Researcher: The starting design is an antibody Fv against a bacterial phosphoglycerate mutase protein.

Target: MFALYITHPQVRIDPTVPVPEWGLSEIGAARAQLAATRDWAGKLGLIVSSAERKAIETAEALATASGAAVEIIEATHENDRSATGFLAPPEFEKAADWFFAHPHESFKGWERAIDAQTRIVSEVEAVLSRHDPRAPIAFVGHGGVGTLLKCHLEGKPIARQGDQPAGGGNLFVFDLAKRVISCDWTPMENWQGWA

Starting design: VH: QVQLQQPGAELVKPGASVKLSCKASGYIFPNYVIHWVKQRPGRGLEWIGRIAPAIGLVKYNEKFKSKATLTVDKPSSTAYMQLSSLTSEDSAVYYCARGDFIGGRPFLYWGQGTTLTVSS VL: QAVVTQESALTTSPGETVTLTCRSSTGAVTTVNNANWVQEKPDHLFTGLIGGTSNRAPGVPARFSGSLIGDKAALTITGAQTEDEAIYFCALRYDSLWVFGGGTKLTVL

This is the structural model for those sequences.
């Protein structure tokens, strides 16, 4: 059986509220809803989400197809960027490049990439250890920790090279038994499911 | 406050069709799945099916595929279940239910039920 | 076709701990079955208590808990009260489909 790691799609940016409270934009919600119409979405046995609103809304859309429970695990949150607050897109991209390039160092108080990787790997493996291996499982979360998890599953050093396409709402797939990636980042609404 | 309002009773003749309503209030109607459940005395509960209004996705219990049709009217926040070719076996109380996704609780809020009597 | 089986009736007393069970004909109940517990009180008053095996609904008293015990889903009432006298249904998910148990009538004397 397979596990999916799914990043939330486009969000409604609202500078008046904290980033974890941002919900999906109209475009993001539409992409999540389209993914929920796919056959694979109806076969999910469990959906695990971070506690951030955007991830929860993505998980809720997928749950409409399957009736799977949505389990919230706060420790699957994005790398902690709270030390800098909101960064405009060009500044954020520079920060993200540095974060991945210097995994053992903190960018201006951000969680280190190596610490974020250890955290997401530990939480995913803990869930998988208690999960029924006869059913597919989806982890709905964030691009930063998602790319870190992917690096770990591939046995590669932490790097941004394997990061998802722009816009979010992408998934990668790995085998539950072998922990081997079988599908690299693909827009969730375009994935046809496993054979 | 989530509320699901159903008519208390419907009386219909065998062979007819009926359209049962479930008017939702207190939440954003298209965002949540509506389930339909049948209760006969001594027979427990039977899940009929569900509809996801935002995406138009409907799923039926196989036993009810030829009996029930689930629809919604988004502007009035109302879900409907049409039952066709009625027989005495269709006499029951019919509920709509709405859940939430966090914690996997699809049967959290219930309507008060509509008592359908199929009688000549 | 899956069959979900519950005790037909149980009797308890105020203050006692009682456990209701929910068995699947297809095998062991797991988190994938997304076990739900629903309470029916007189005059068709239905309330969802627990979903996702163990996730208590808002406003449901803490004395209600859900779990997996052996091959079954379980609803435990720790310190039963007279107001807990009701019929309790479990529902199990099979893919995108749901099957209810026959219900357990709980009497609190």
């Amino acid at each position: 059986m397979f596990a999916l790691y799914i990043t939330h799609p486009q969000v409604r940016i609202d500078p008046t509220v904290p980033v974890p409270e941002w919900g999906l934009s109209e475009i993001g919600a539409a992409r999540a809803q389209l993914a929920a119409t796919r056959d694979w979405a109806g076969k999910l046995g469990l959906i695990v989400s971070s506690a951030e609103r955007k991830a929860i809304e993505t998980a809720e859309a997928l749950a409409t197809a399957s009736g799977a429970a949505v389990e919230i695990i706060e420790a699957t949150h994005e790398n902690d960027r709270s030390a800098t607050g909101f960064l405009a897109p060009p500044e954020f991209e520079k920060a993200a490049d540095w974060f991945f390039a210097h995994p053992h160092e903190s960018f201006k108080g951000w969680e280190r990439a190596i610490d974020a990787q250890t955290r997401i790997v530990s939480e995913v493996e803990a869930v998988l250890s208690r999960h029924d291996p006869r059913a597919p499982i989806a982890f709905v979360g964030h691009g930063g920790v998602g790319t870190l998890l992917k690096c770990h599953l591939e046995g590669k050093p932490i790097a941004r090279q394997g990061d998802q396409p722009a816009g979010g709402g992408n998934l990668f797939v790995f085998d539950l038994a072998k922990r081997v990636i079988s599908c690299d980042w693909t827009p969730m609404e375009n994935w046809q499911g496993w054979a | 406050q989530v509320q699901l309002q159903q008519p208390g009773a419907e009386l219909v003749k065998p062979g007819a069709s009926v359209k049962l309503s479930c008017k939702a209030s207190g939440y954003i109607f298209p965002n949540y799945v509506i389930h339909w459940v049948k209760q006969r005395p001594g027979r427990g509960l039977e899940w009929i099916g569900r509809i996801a209004p935002a995406i138009g996705l409907v799923k039926y219990n196989e036993k009810f595929k030829s009996k029930a049709t689930l629809t919604v009217d988004k502007p009035s926040s109302t879900a409907y279940m049409q039952l066709s070719s009625l027989t005495s076996e269709d006499s029951a109380v019919y509920y709509c239910a709405r859940g939430d996704f966090i914690g996997g609780r699809p049967f959290l809020y219930w309507g008060q039920g509509t008592t359908l009597t199929v009688s000549s | 076709q899956a069959v979900v089986t519950q005790e037909s009736a149980l009797t308890t007393s105020p203050g006692e701990t009682v456990t209701l069970t929910c068995r699947s004909s297809t095998g062991a109940v797991t988190t994938v079955n997304n076990a739900n517990w629903v309470q029916e009180k007189p005059d068709h008053l239905f309330t969802g208590l627990i979903g996702g095996t163990s996730n208590r609904a808002p406003g449901v008293p803490a004395r209600f808990s859900g779990s997996l015990i052996g091959d079954k889903a379980a609803l435990t009432i720790t310190g039963a009260q007279t107001e807990d006298e009701a019929i309790y249904f479990c529902a199990l998910r099979y893919d995108s489909l749901w099957v209810f148990g026959g219900g357990t009538k709980l009497t609190v004397l």

How does it sit?

Modeller: Every structure and effect here is computed rather than measured. Numbering runs sequentially along the heavy chain (HC) and light chain (LC). HC Val33 and Phe101 rest on the target helix carrying Thr64, and HC Ile55 meets target Gln33. HC Arg50 and LC Asn34, Arg93 and Ser96 hydrogen-bond to target backbone, mostly where that helix ends. HC Gly103 pairs with the strand backbone at target Val70.

Researcher: Is HC phenylalanine 101 to histidine, HC glycine 104 to arginine and LC serine 96 to threonine a gain, a loss or neutral?

Modeller: A large predicted loss. HC Phe101 lies against target Glu60, Ala63 and Thr64, while HC Gly104 skims Ala69 and Val70, where arginine may lack room. The variant has no reliable pose, so the cause is uncertain.

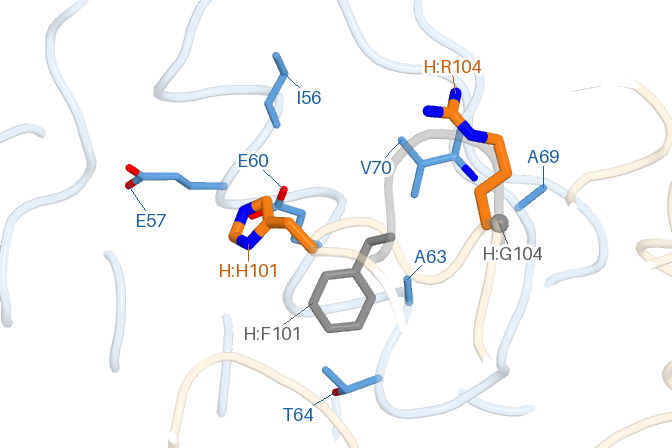
HC phenylalanine 101 to histidine and glycine 104 to arginine, overlaid on the earlier pose near target Glu60, Thr64 and Val70, with old side chains gray, new ones orange and target residues blue. Here and below, any dashes link polar atoms that lie close in one sampled model; the text follows the consensus of the predictions, so the two can differ.

Researcher: Do HC isoleucine 55 to threonine and isoleucine 102 to tyrosine impair binding?

Modeller: Yes, predicted binding is badly impaired, with no dependable placement. Threonine offers target Gln33 less nonpolar surface, and tyrosine may be too large where HC Ile102 brushes target Ile56, Glu60, Val70 and Ile72.

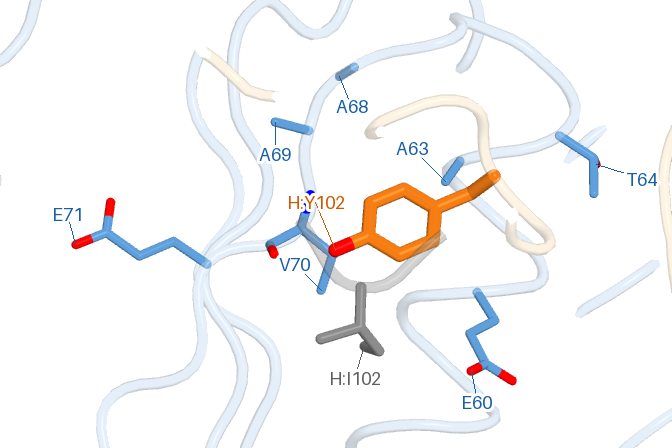
HC isoleucine 102 to tyrosine, overlaid on the earlier pose near target Glu60 and Val70.

Researcher: With LC aspartate 95 to leucine and serine 96 to glutamate, does binding drop?

Modeller: Yes, it drops steeply in the prediction, and the pose is unresolved. LC Asp95 only grazes the target, but LC Ser96 bonds to the backbone of target Ala65. Glutamate cannot donate that hydrogen bond, which may matter.

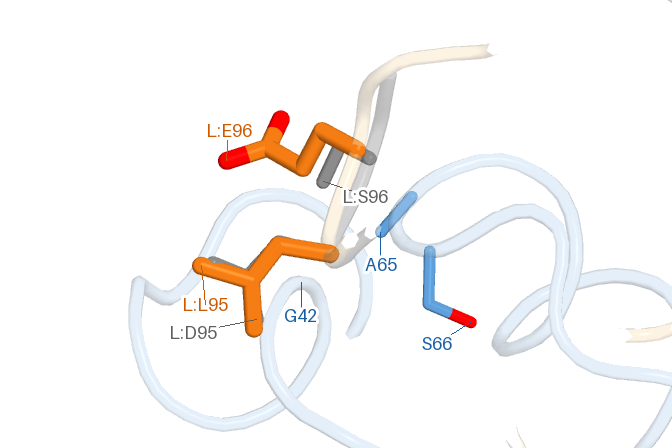
LC aspartate 95 to leucine and serine 96 to glutamate, overlaid on the earlier pose near target Gly42, Ala65 and Ser66.

Researcher: How do you rate HC arginine 50 to histidine, HC isoleucine 102 to leucine and LC valine 32 to proline?

Modeller: Very harmful, most likely. In the baseline, HC Arg50 bonds to target Ala65 and LC Val32 rests on Gly45. Proline could distort its loop and leucine branches differently from isoleucine, but without a trustworthy pose these are guesses.

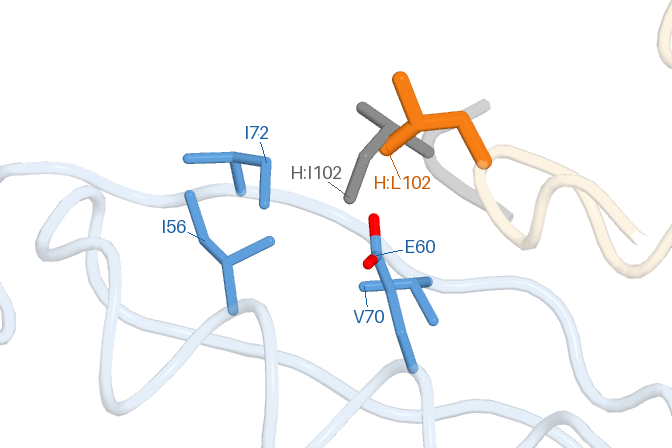
HC isoleucine 102 to leucine beside target Ile56, Glu60, Val70 and Ile72.

Researcher: How would you label HC leucine 57 to isoleucine with isoleucine 102 to alanine?

Modeller: A large predicted gain, making this the baseline. HC 57 goes from no stable contact to resting on target Thr37, and HC Ile55 picks up Ala36. HC Ala102 keeps only a light touch on Glu60. Less bulk there may let the binder settle, though either mutation could be responsible.

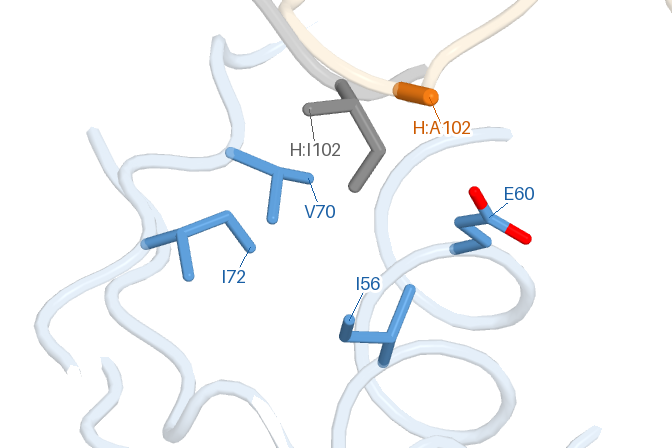
HC isoleucine 102 to alanine beside target Ile56, Glu60, Val70 and Ile72.

Researcher: Is binding impaired by HC isoleucine 57 to phenylalanine, HC phenylalanine 101 to tryptophan and LC serine 96 to arginine?

Modeller: Yes, severely, by prediction, and no clear pose emerges. All three enlarge residues already touching the target: HC 57 at Thr37, HC 101 at Ala63 and Thr64, and LC 96 at Gly42 and Ser66. Crowding is plausible.

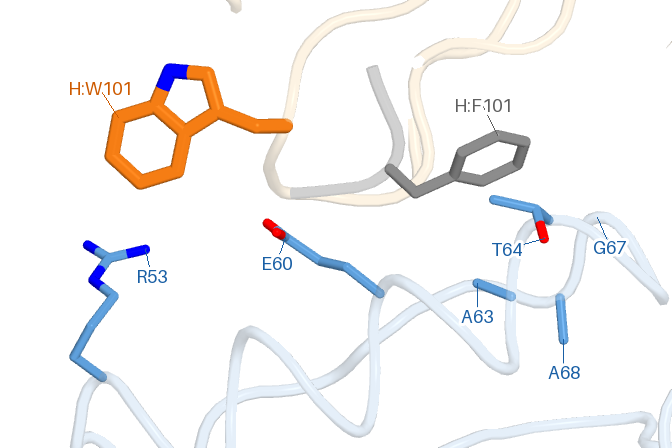
HC phenylalanine 101 to tryptophan, overlaid on the earlier pose near target Glu60, Ala63 and Thr64.

Researcher: Does binding drop with HC isoleucine 57 to leucine, HC phenylalanine 101 to tyrosine and LC serine 96 to glycine?

Modeller: Yes, a sharp fall is predicted, with no credible placement. HC 57 reverts to a residue that lacked the target Thr37 contact, and tyrosine lengthens the ring against the helix. Glycine removes the LC hydroxyl available to bond with target Gly42 and Ser66. Any could contribute.

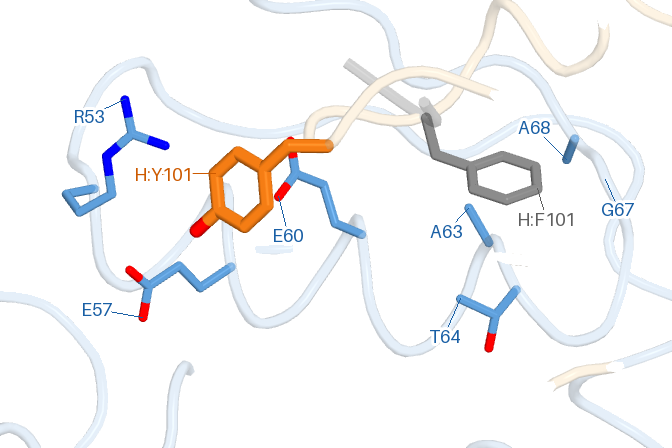
HC phenylalanine 101 to tyrosine, overlaid on the earlier pose near target Glu60, Ala63 and Thr64.

Researcher: What is your rating of HC phenylalanine 101 to histidine, HC alanine 102 to valine and LC tryptophan 98 to phenylalanine?

Modeller: Beneficial, most likely, and this becomes the baseline. HC His101 keeps target Ala63 and Thr64, adds Glu60, and joins HC Gly103 in backbone bonding to Val70. HC Val102 now nestles against Glu60, Val70 and Ile72, and LC Phe98 firms up a faint contact with Gly67. Compact side chains seem to fit, although HC Ile55 loses target Ala36 and LC Ser96 its Gly42 bond. Histidine also appears in the first variant, so that loss probably reflects its companions or context.

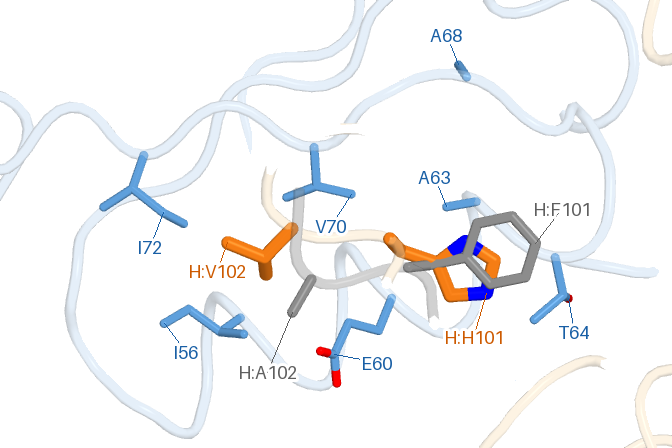
HC phenylalanine 101 to histidine and alanine 102 to valine beside target Glu60, Thr64, Val70 and Ile72.

Researcher: Gain, loss or neutral for HC proline 106 to valine, LC valine 32 to serine and LC serine 96 to asparagine?

Modeller: A heavy predicted loss. The pose shifts, LC 32 leaves target Gly45, Asp132 and Ala135, and LC 96 leaves Ser66. HC Val106 merely grazes Glu74, where proline had no lasting contact. Losing both LC footholds may explain it.

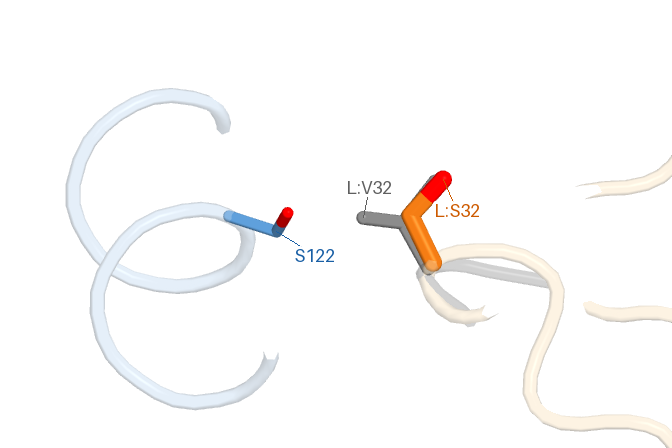
LC valine 32 to serine near target Ser122, with the old binder overlaid on the new pose.

Researcher: Do HC isoleucine 55 to serine and LC asparagine 34 to tyrosine impair binding?

Modeller: Yes, greatly, according to the prediction, which settles on no pose. Serine shrinks the HC surface meeting target Gln33, and tyrosine probably cannot reproduce the short LC amide's bond to the backbone of target Gly67.

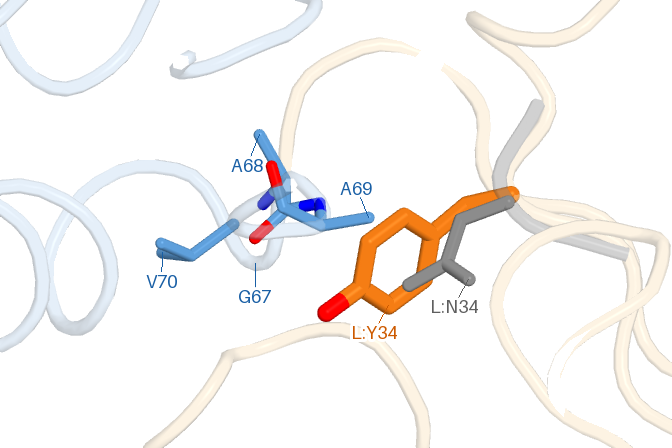
LC asparagine 34 to tyrosine, overlaid on the earlier pose near target Gly67 and Ala69.

Researcher: Judge HC glycine 103 to aspartate, LC serine 96 to histidine and LC phenylalanine 98 to leucine: does binding drop?

Modeller: Yes, predicted binding drops. HC Asp103 keeps the backbone bond to target Val70, but LC 96 loosens on Ser66, and LC 98 and Asn34 lose their hold on Gly67. New LC Arg93 bonds to Gly45 and Gly67, and HC Ile55 regaining Ala36, apparently fail to compensate.

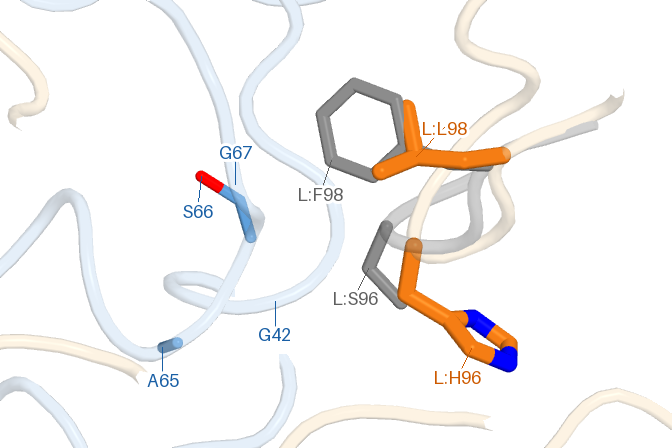
LC serine 96 to histidine and phenylalanine 98 to leucine beside target Ser66 and Gly67.

Researcher: How do HC lysine 59 to isoleucine, LC arginine 93 to glutamate and LC phenylalanine 98 to asparagine rate?

Modeller: Strongly harmful, most likely, with the pose undetermined. HC Lys59 hardly reaches target Ala65, but LC Phe98 covers Gly67 and LC Arg93 bonds to the backbone of Leu44 and Ser66. Carbonyls exposed at helix ends suit a positive hydrogen-bond donor, so glutamate is a reasonable suspect.

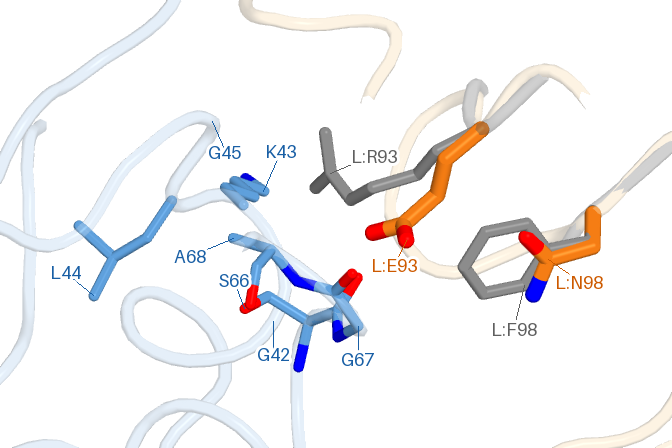
LC arginine 93 to glutamate and phenylalanine 98 to asparagine, overlaid on the earlier pose near target Leu44, Ser66 and Gly67.

Researcher: Which label fits HC isoleucine 55 to phenylalanine with LC asparagine 55 to tyrosine?

Modeller: Loss, predicted to be large, with no firm placement. LC Asn55 has no persistent target contact, so suspicion leans toward HC 55, where a ring may fit poorly against target Gln33.

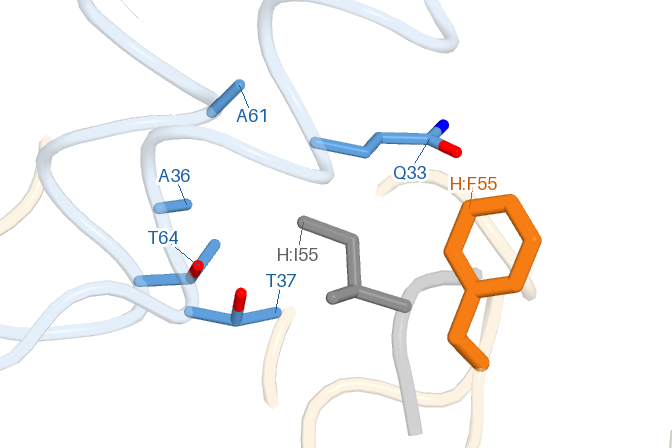
HC isoleucine 55 to phenylalanine, overlaid on the earlier pose near target Gln33, Ala36 and Thr37.

Researcher: Would HC glycine 103 to isoleucine and LC serine 96 to proline impair binding?

Modeller: Yes, the expected damage is severe, and the pose is uncertain. HC 103 keeps its bond to target Val70 as aspartate, but branched isoleucine may strain that turn. Proline could also reshape the LC loop at target Ser66.

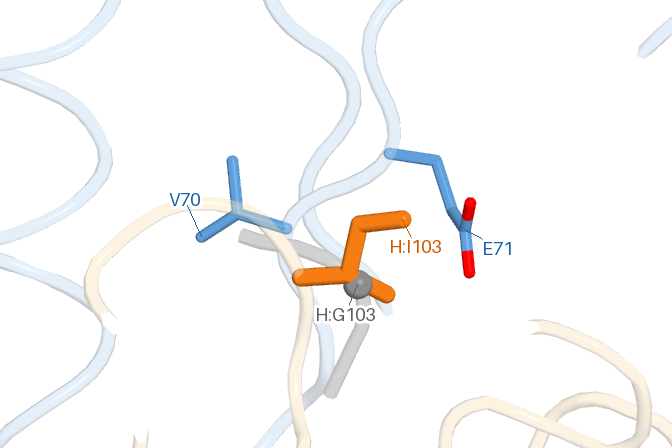
HC glycine 103 to isoleucine, overlaid on the earlier pose near target Val70 and Glu71.

Researcher: Does binding drop with HC arginine 50 to glycine, arginine 105 to tyrosine and proline 106 to valine?

Modeller: No, it climbs in the prediction, giving a new baseline. HC 50 surrenders its bonds to the backbone of target Thr64 and Ala65, while HC Ile55 gains Ala36 and Ala65. HC 105 makes no stable contact either way, HC Val106 just brushes Gly67, and HC Asp100 comes unfavorably close to the like-charged Glu60. Removing arginine's bulk may allow closer packing, but the contacts explain this only partly.

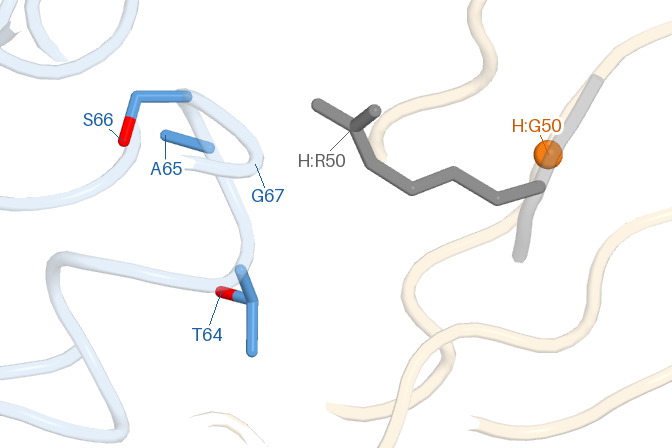
HC arginine 50 to glycine beside target Thr64, Ala65, Ser66 and Gly67.

Researcher: Rate HC glycine 104 to valine, LC arginine 93 to tyrosine and LC serine 96 to glutamine.

Modeller: Very harmful, most likely, with no convincing pose. Tyrosine probably cannot bridge target Leu44 and Ser66 as LC Arg93 does. The other mutations add bulk beside target Ala69, Val70 and Ser66.

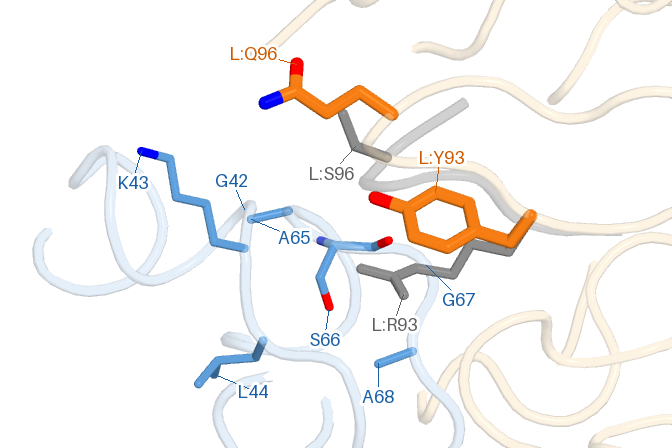
LC arginine 93 to tyrosine and serine 96 to glutamine, overlaid on the earlier pose near target Leu44 and Ser66.

Researcher: And the label for HC isoleucine 55 to leucine, lysine 59 to serine and glycine 104 to glutamate?

Modeller: A large predicted loss. The binder sits differently: HC 55 trades target Gln33, Ala36, Thr37, Thr64 and Ala65 for Arg53, Ile56, Glu57 and Glu60. HC 59 moves from Ala65 to Thr64, and HC 104 from Ala69 and Val70 toward Gly42 and Lys43. The original fit may depend on isoleucine's shape or glycine's smallness.

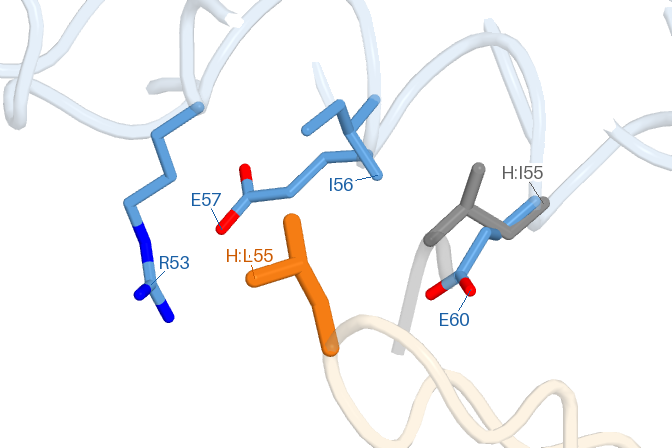
HC isoleucine 55 to leucine near target Arg53, Ile56, Glu57 and Glu60, with the old binder overlaid on the new pose.

Researcher: Which design is best overall?

Modeller: The one carrying HC Gly50, Ile57, His101, Val102, Tyr105 and Val106, plus LC Phe98. Its predicted binding is far better than the start's, with a confidently modelled interface.

Final design: VH: QVQLQQPGAELVKPGASVKLSCKASGYIFPNYVIHWVKQRPGRGLEWIGGIAPAIGIVKYNEKFKSKATLTVDKPSSTAYMQLSSLTSEDSAVYYCARGDHVGGYVFLYWGQGTTLTVSS VL: QAVVTQESALTTSPGETVTLTCRSSTGAVTTVNNANWVQEKPDHLFTGLIGGTSNRAPGVPARFSGSLIGDKAALTITGAQTEDEAIYFCALRYDSLFVFGGGTKLTVL

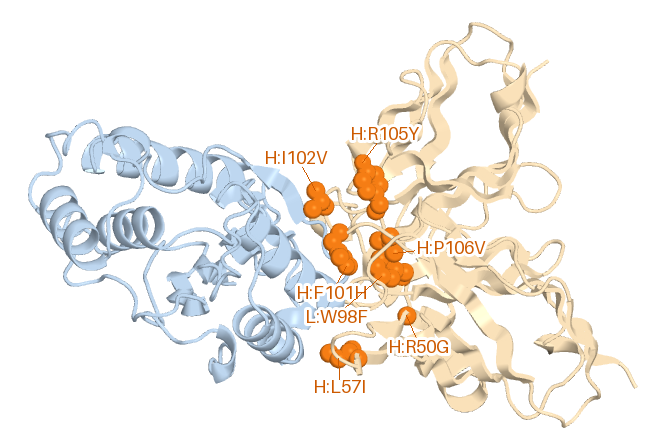
The whole final complex, with the target pale blue, the binder pale orange and side chains differing from the start as orange spheres.

Researcher: What does this target want from a binder?

Modeller: The predictions favor compact side chains on its helices and hydrogen bonds to its exposed backbone. On HC, that means Val33 on target Thr64, Ile55 between the Gln33 and Thr64 helices, histidine at 101, and a small nonpolar residue at 102, facing Val70 and Ile72. Glycine suits HC 103 and 104 beside the strand, while Arg50 is dispensable in the final setting.

On LC, they favor Arg93 and Asn34 bonding to the backbone of target Leu44, Ser66 and Gly67, with small Ser96 on Ser66 and Phe98 over Gly67. LC Thr30 bonds to target Asp132, beside nonpolar LC Val32.

They disfavor larger rings at HC 55, 101 and 102, added bulk at HC 104, and replacing LC Arg93 or Ser96. Because every variant combines mutations, each preference remains an inference.